Biochemist: The target is an acyl carrier protein from Actinomycetes: MSTLNGIVAEVLGIGEDEITDDTGPAANAEWTSLRHVQIVAAVNRRFGVRLTPRQARSCRSVGDLRQVLAERGHLV

The starting antibody Fv, with its heavy chain (HC) and light chain (LC) each numbered sequentially, is: VH: EVQLVESGGGLVQPGGSLRLSCAASGFNIYEYRIHWVRQAPGKGLEWVASIMEEVDLISYADSVKGRFTISADTSKNTAYLQMNSLRAEDTAVYYCARSNPSRGRRKRGSSPIYIAYWGQGTLVTVSS VL: DIQMTQSPSSLSASVGDRVTITCRASQSIRNRLAWYQQKPGKAPKLLIYSASTLESGVPSRFSGSRSGTDFTLTISSLQPEDFATYYCQQRNFLVLTFGQGTKVEIK

Backbone model:
Amino acid sequence: MSTLNGIVAEVLGIGEDEITDDTGPAANAEWTSLRHVQIVAAVNRRFGVRLTPRQARSCRSVGDLRQVLAERGHLV
Amino acid sequence: EVQLVESGGGLVQPGGSLRLSCAASGFNIYEYRIHWVRQAPGKGLEWVASIMEEVDLISYADSVKGRFTISADTSKNTAYLQMNSLRAEDTAVYYCARSNPSRGRRKRGSSPIYIAYWGQGTLVTVSS
Amino acid sequence: DIQMTQSPSSLSASVGDRVTITCRASQSIRNRLAWYQQKPGKAPKLLIYSASTLESGVPSRFSGSRSGTDFTLTISSLQPEDFATYYCQQRNFLVLTFGQGTKVEIK
């Protein structure tokens, strides 16, 4: 099963070793608004979660996604 | 041992259809990006399509979009390429391939850019 | 889309020669480039990933380097088994692109 970093790397088309908790739309041109939607959808499918529209809009980094997943019992 | 075995190639007339299969063993195709890459006789490599079931991502080269459909049946650990409206320029050896996984003793995650495992290929000939 | 221009299309060299093959990307891809070797009638084999990292089991005479958008595969001392076609490859988002290939022939 893919890790959070692996999912983000797959959608962005970059290496998983390039992903840090600071990876996000502000720091990474690859992370467009379309790819943000795809990342959120992939996270929801992989971890069996349903991020609300508010939560999706407020996630600005891999670190934000990791925190939301941890709050739902996922140690990613 | 990781293996990918393609089948379903053959001779078909222009406008016809074929379905290629890629039987995988030694890993679960659900968790990896699977590619079809083709090579016309005497020519270079051309990426065709990819699928990764775990994240529900599918992509196609512009040259085949609308005509080819990649899919997977995880219960059979098999990927497929449905090729419709075939043209002479689709004549090629079709390889099934898998992206490189974690390297070394410690998992470093997937490496979705690079293709480490390739099948033997199956020949598709589109000719009158 | 990112175009990959590979050169030369073919070359002839003698055993023991240093061989250099280049790929140029039409825009920055950082180090996100792989090199493959393909022998006649066989599937491609991954040689180098991340521009310069050798895949396991690949002889040390193979090396890769990057200067901006120019990428180089070098064979330091050509061996008879290196007679093959070489391809570079990158991925942009969900699309993979290969170079046109370089056929290395032994004189």
């Amino acid at each position: 099963m893919s890790t959070l970093n692996g999912i983000v790397a797959e959608v962005l088309g970059i290496g998983e070793d390039e992903i840090t908790d600071d990876t996000g739309p502000a720091a990474n041109a690859e992370w467009t608004s379309l790819r943000h939607v795809q990342i959120v959808a992939a996270v929801n499918r992989r971890f069996g979660v349903r991020l609300t529209p508010r939560q999706a809009r407020s996630c600005r980094s891999v670190g934000d996604l990791r925190q939301v997943l941890a709050e739902r019992g996922h140690l990613v | 041992e990781v293996q990918l075995v393609e089948s379903g190639g053959g001779l078909v007339q222009p406008g016809g259809s074929l379905r290629l299969s890629c039987a995988a063993s030694g890993f679960n195709i659900y968790e990896y990006r699977i590619h079809w890459v083709r090579q016309a006789p005497g020519k270079g490599l051309e990426w065709v399509a990819s699928i990764m079931e775990e994240v529900d991502l599918i992509s196609y080269a512009d040259s085949v979009k609308g005509r080819f459909t990649i899919s997977a049946d995880t219960s059979k650990n098999t990927a497929y390429l449905q090729m419709n409206s075939l043209r002479a320029e689709d004549t090629a050896v079709y390889y099934c391939a898998r992206s490189n996984p974690s390297r070394g003793r410690r998992k470093r995650g997937s490496s979705p850019i690079y293709i480490a495992y390739w099948g033997q290929g199956t020949l598709v000939t589109v000719s009158s | 889309d990112i175009q990959m221009t590979q050169s030369p299309s073919s070359l002839s060299a003698s055993v023991g020669d240093r061989v250099t093959i280049t790929c140029r990307a039409s825009q920055s891809i950082r180090n996100r480039l792989a090199w493959y070797q393909q022998k006649p009638g066989k599937a491609p084999k991954l040689l180098i990933y991340s521009a310069s990292t050798l895949e396991s089991g690949v002889p040390s005479r193979f090396s890769g380097s990057r200067s901006g958008t120019d990428f180089t595969l070098t064979i330091s001392s050509l061996q008879p088994e290196d007679f093959a076609t070489y391809y570079c490859q990158q991925r942009n988002f969900l699309v993979l692109t290969f170079g046109q290939g370089t056929k290395v022939e032994i004189k």

Structural biologist: Every structure and binding effect we discuss is predicted by a model rather than measured in a laboratory.

Biochemist: LC R91 forms a salt bridge and a hydrogen bond with target E10 and rests against G13. After R to Y at position 91, how well does this binder bind?

Structural biologist: Probably far less well. The model cannot place the variant reliably. Tyrosine has no positive charge to offer E10, which may explain it. The starting design remains the incumbent.

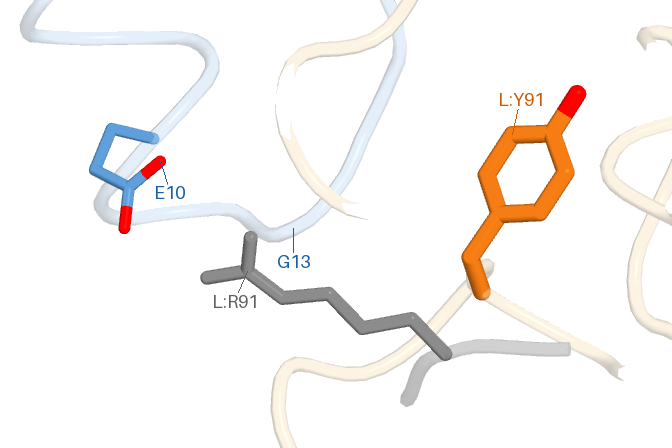
LC R to Y at position 91, overlaid on the earlier pose near target E10 and G13, with the old side chain gray, the new one orange and target residues blue. The close-ups each come from a single predicted structure, whose polar contacts are dashed; some don't hold up in repeat predictions, and the text doesn't count them.

Biochemist: Take HC D to G at position 56, HC G to Y at 109 and LC I to V at 29. D56 lies against target R45, G109 grazes E16, and I29 has no lasting contact. Would ordering this give me a better binder?

Structural biologist: No, a predicted equivalent, so the incumbent stays. G56 only brushes target R45, Y109 meets D17, V29 stays clear, and HC E53 gains a salt bridge to R45. Gains and losses may cancel.

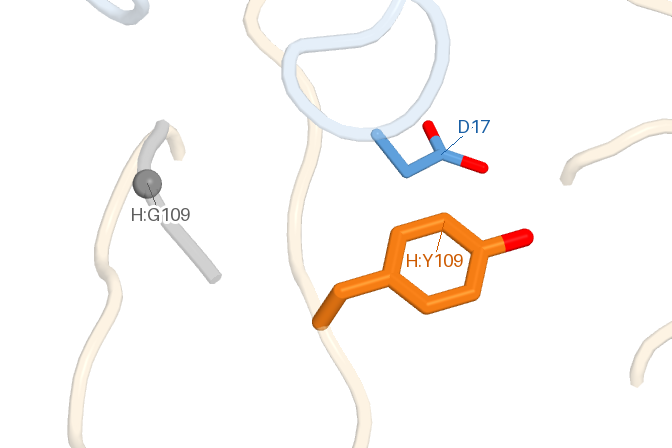
HC G to Y at position 109 near target D17, with the old binder overlaid on the new pose.

Biochemist: LC R30 just reaches target E18. How does R to N at position 30 change binding?

Structural biologist: It leaves predicted binding as is, and we keep the incumbent. N30 makes no persistent contact, suggesting that the arginine contributes little.

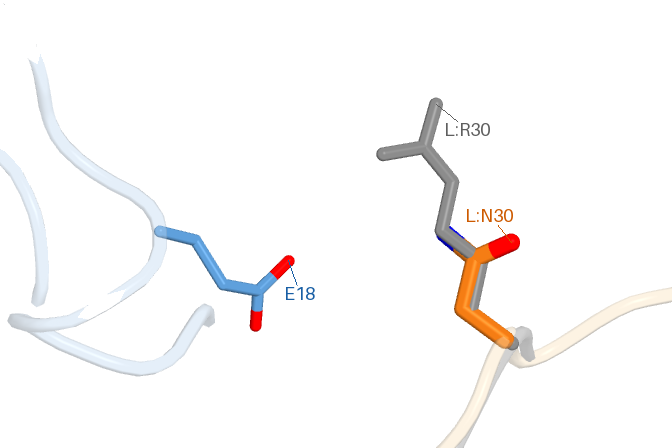
LC R to N at position 30, with target E18.

Biochemist: In HC, consider E to P at position 54, V to I at 55 and D to T at 56. E54 touches target M1, hydrogen-bonds to S2 and pairs with R46. V55 contacts I7 and A42, and D56 contacts R45. Where does this variant land relative to the incumbent?

Structural biologist: Far below it in the predictions, with no dependable binding position. Two acids facing target arginines disappear, and proline may distort the loop, but no single replacement can be blamed.

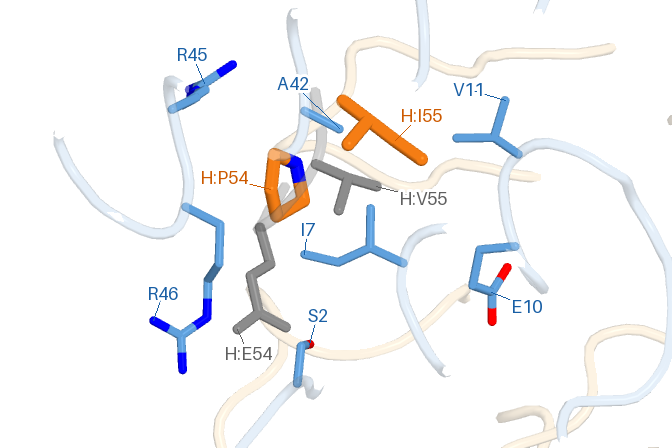
HC E to P at position 54 and V to I at 55, with target S2, I7, A42, R45 and R46.

Biochemist: LC R32 lies on target I14 and forms salt bridges with E18 and E30. Is the effect of R to L at position 32 positive, negative or null?

Structural biologist: Strongly negative for predicted affinity, and the complex becomes uncertain. Leucine could suit I14 but cannot pair with either glutamate, so those salt bridges probably matter. R32 stays.

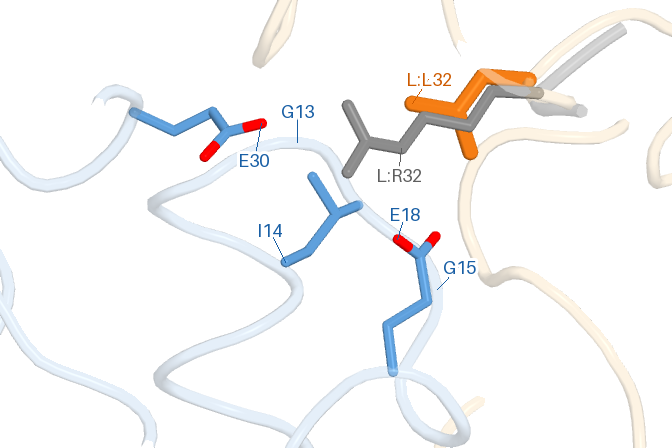
LC R to L at position 32, overlaid on the earlier pose near target I14, E18 and E30.

Biochemist: Now combine HC R to Y at position 33, HC V to K at 55 and LC R to H at 32. R33 pairs with target E10, V55 contacts I7 and A42, and R32 bridges E18 and E30. Does this improve binding?

Structural biologist: No, predicted binding is much worse, with no trustworthy arrangement. Removing two arginines from acidic partners and putting a charge beside hydrophobic residues could each hurt. The incumbent holds.

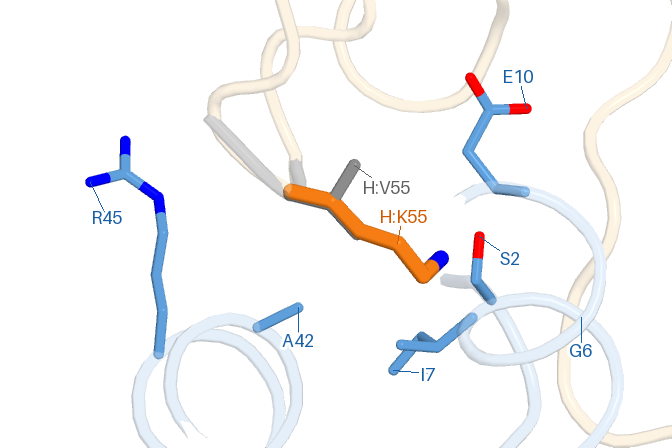
HC V to K at position 55, overlaid on the earlier pose near target I7, E10 and A42.

Biochemist: HC E31 hydrogen-bonds to the backbone of target M1, the HC E53 backbone bonds to R45, and HC L57 touches V11. After E to K at position 31, E to N at 53 and L to W at 57, how well does it bind?

Structural biologist: Probably far less well than the incumbent, and its placement is unresolved. Lost negative charge or a crowding tryptophan might be responsible, but the contacts cannot tell us.

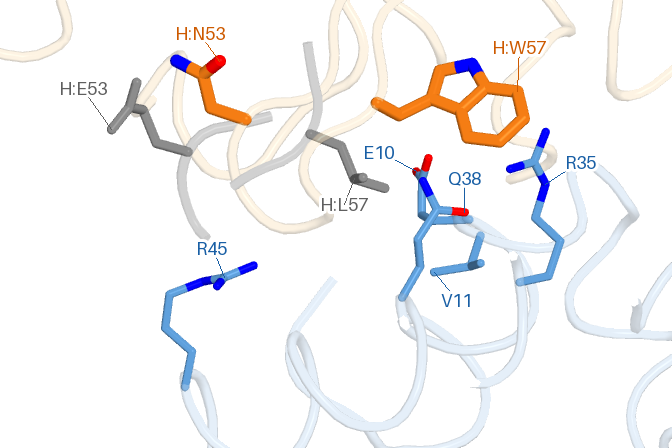
HC L to W at position 57 and E to N at 53, with target V11, Q38 and R45.

Biochemist: The backbone of HC S110 hydrogen-bonds to target E16. Would ordering S to E at position 110 give me a better binder?

Structural biologist: No, a much worse one by prediction, which the model cannot seat convincingly. The added carboxylate is plausibly repelled by target E16 and D17. We keep serine.

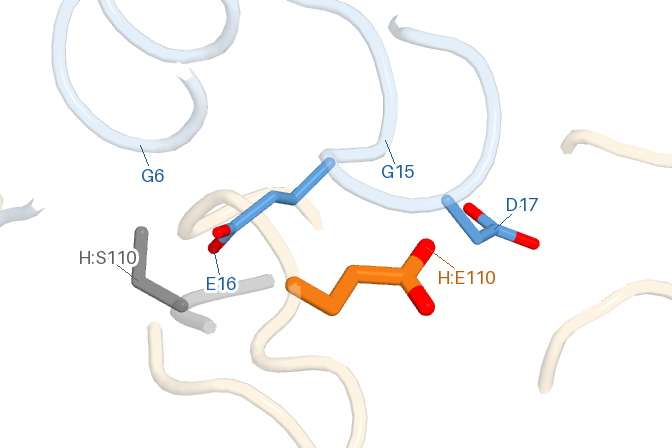
HC S to E at position 110, with target G15, E16 and D17.

Biochemist: Consider HC L to W at position 57, LC R to K at 32 and LC F to H at 93. L57 touches target V11, R32 bridges E18 and E30, and F93 contacts V11, R35 and Q38. What happens to binding?

Structural biologist: It erodes sharply in the model, leaving no clear pose, so the incumbent stands. Lysine retains the charge but may not span both glutamates. W57 also appears in the previous variant, so it is another suspect.

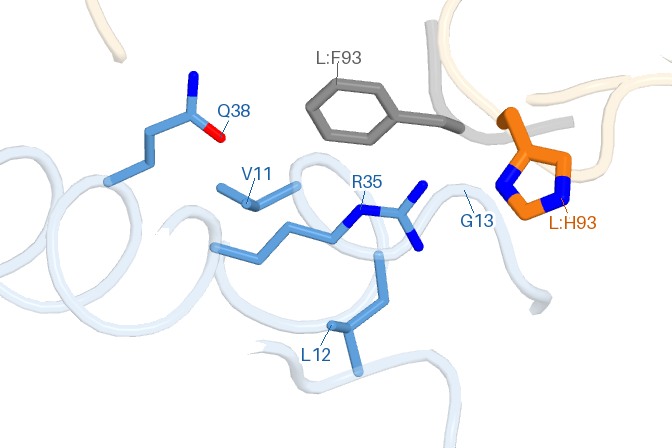
LC F to H at position 93, overlaid on the earlier pose near target V11, R35 and Q38.

Biochemist: What about HC L to S at position 57 alone, where leucine meets target V11? Where does that land?

Structural biologist: Above the incumbent in predicted binding, so it takes over. S57 only skims target Q38, but the surrounding contacts shift. HC R33 gains a hydrogen bond to the E10 backbone, HC V55 reaches E10, and the HC E54 backbone bonds to R45 while E54 loses some contact with S2. A smaller residue seems to let the loop settle differently.

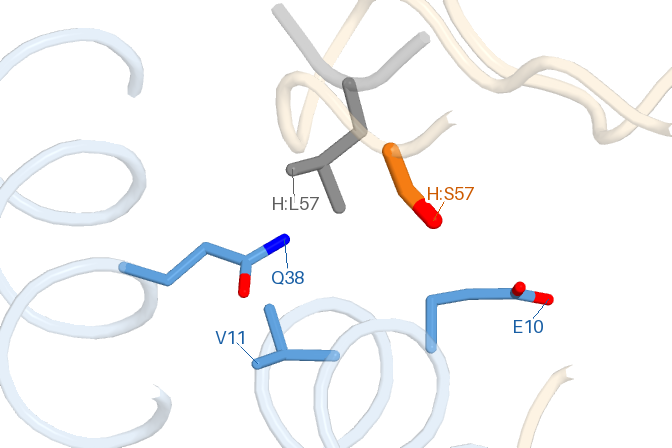
HC L to S at position 57, with target E10, V11 and Q38.

Biochemist: From there, take HC V to Y at position 55, S to L at 57 and G to Y at 109. V55 now covers target I7, E10 and V11, while S57 grazes Q38 and G109 grazes E16. Positive, negative or null?

Structural biologist: Strongly negative, as computed, so these are dropped. Y55 keeps target I7 and E10 but loses V11, L57 touches E10 and V11, and Y109 finds no stable partner. HC E54 loses its hydrogen bond to S2. Restoring leucine probably costs something, and Y55 may add crowding.

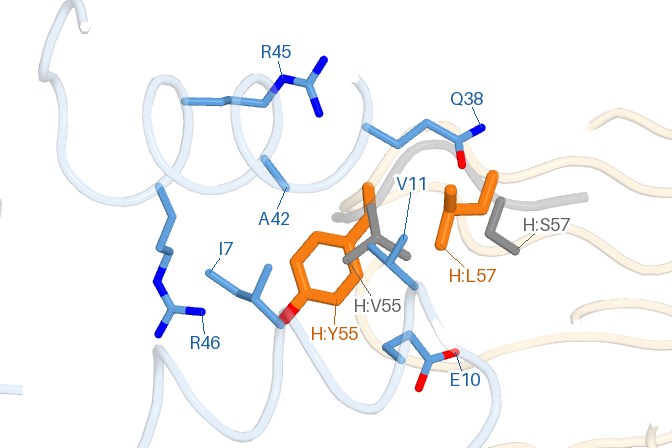
HC V to Y at position 55 and S to L at 57, with target I7, E10, V11 and Q38.

Biochemist: Suppose S57 stays, with HC V to Y at position 55, D to G at 56 and G to Y at 109. V55 and G109 start as just described, and D56 now forms a salt bridge with target R45. Does that improve binding?

Structural biologist: No, the prediction is far worse than the incumbent's. Y55 contacts target I7, E10 and A42, G56 loses R45, and Y109 meets D17. The hydrogen bonds from HC R33 to E10 and HC E54 to S2 vanish. G56 and Y109 are tolerated in an earlier variant, which points toward Y55, though D56 may matter more now.

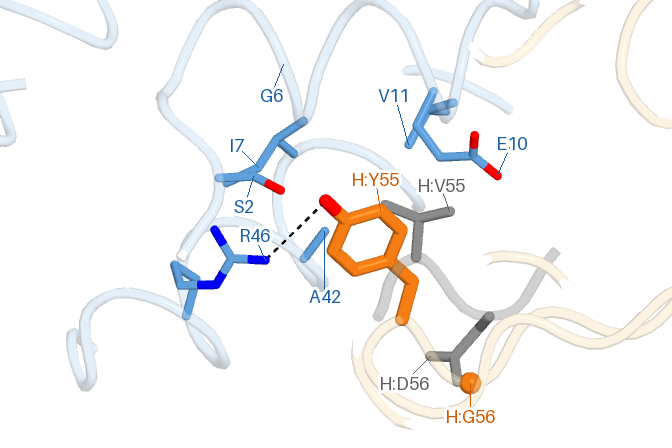
HC V to Y at position 55 and D to G at 56, with target I7, E10, V11 and A42.

Biochemist: HC V55 covers target I7, E10 and V11, LC R30 grazes E18, and LC R91 now just rests on G13. After V to I at position 55, R to N at 30 and R to P at 91, how well does it bind?

Structural biologist: Probably far less well, so the incumbent remains. I55 trades target I7 for A42, N30 makes no lasting contact, and P91 hardly reaches G13. HC R33 loses its bond to the E10 backbone, despite new contacts elsewhere. N30 alone looks neutral earlier, making I55 and P91 likelier causes.

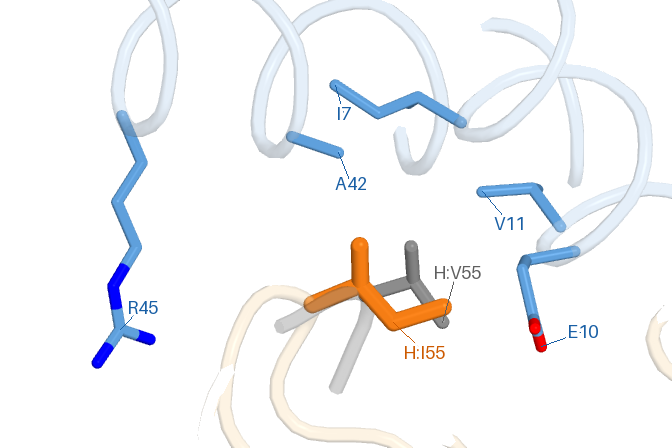
HC V to I at position 55, with target I7, E10, V11 and A42.

Biochemist: Take HC S to T at position 102, LC R to P at 91 and LC L to F at 94. S102 has no steady partner, R91 rests on target G13, and L94 brushes E10, V11, G13 and R35. Would ordering this get me a better binder?

Structural biologist: No, it is predicted to be worse, and is not kept. T102 hydrogen-bonds to target E16, F94 presses against E10 through G13 and R35, and P91 only skims G13. Yet HC R33 again loses its E10 backbone bond, and HC V55 loses I7. The new contacts may displace more useful ones.

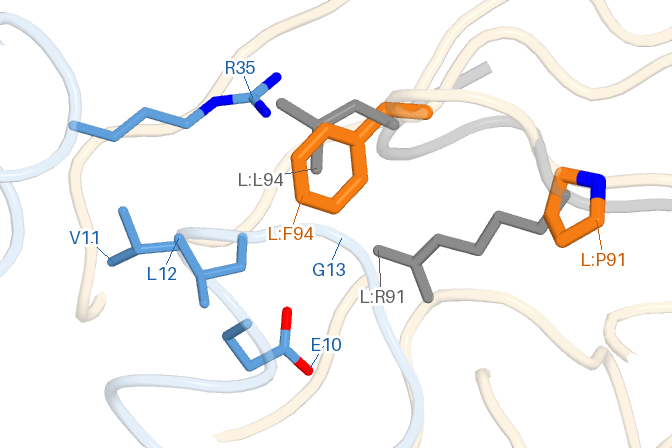
LC L to F at position 94 and R to P at 91, with target E10, V11, L12, G13 and R35.

Biochemist: Consider HC S to G at position 102, HC R to G at 103 and LC F to G at 93. S102 has no steady partner, R103 pairs with target E16, and F93 now lies against E30. How does binding change?

Structural biologist: Predicted binding gets a boost, making this the incumbent. G102 grazes target E16, the G103 backbone hydrogen-bonds to E16, and G93 forms a backbone-to-backbone hydrogen bond with G13. HC I113 gains contact with G13 as LC R91 loses it. Glycines may let the loops approach more closely, though their individual contributions are unknown.

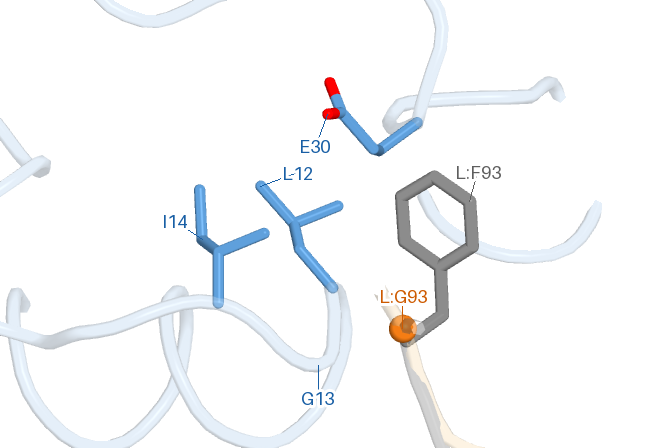
LC F to G at position 93, with target L12, G13, I14 and E30.

Biochemist: Which design is best overall?

Structural biologist: That one, carrying HC S57, G102 and G103 and LC G93. It is predicted to bind far better than the start, with moderate confidence in its interface: VH: EVQLVESGGGLVQPGGSLRLSCAASGFNIYEYRIHWVRQAPGKGLEWVASIMEEVDSISYADSVKGRFTISADTSKNTAYLQMNSLRAEDTAVYYCARSNPGGGRRKRGSSPIYIAYWGQGTLVTVSS VL: DIQMTQSPSSLSASVGDRVTITCRASQSIRNRLAWYQQKPGKAPKLLIYSASTLESGVPSRFSGSRSGTDFTLTISSLQPEDFATYYCQQRNGLVLTFGQGTKVEIK

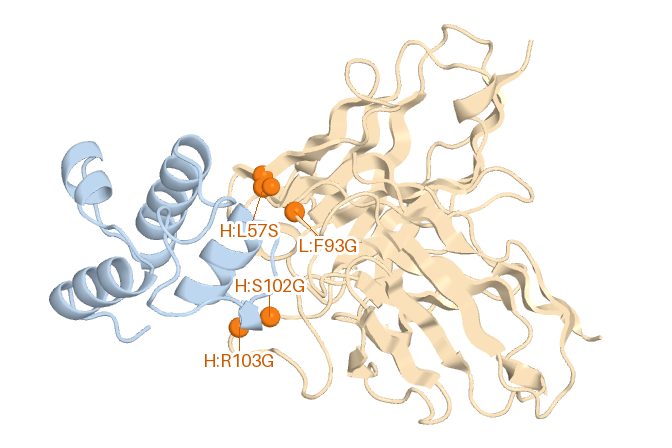
The final complex, with the target pale blue, the binder pale orange and side chains that differ from the start as orange spheres.

Biochemist: So what does this target want from a binder?

Structural biologist: The predictions favor arginines facing its acidic residues: HC R33 at target E10, and LC R32 at E18 and E30. Acidic HC E54 and D56 suit its polar and basic side, with E54 bonding to S2 and D56 pairing with R45. Compact HC V55 covers target I7, E10 and V11, while HC M52, P112 and I113 and LC L94 supply further nonpolar contact from E10 to E16.

They also favor serine at HC 57 and, as a set, glycines at HC 102, HC 103 and LC 93, where backbone hydrogen bonds reach target E16 and G13. They disfavor an acid at HC 110 and the tested replacements of LC R32 and R91. Larger residues at HC 55 and tryptophan at HC 57 also look best avoided, though that evidence comes only from combined replacements.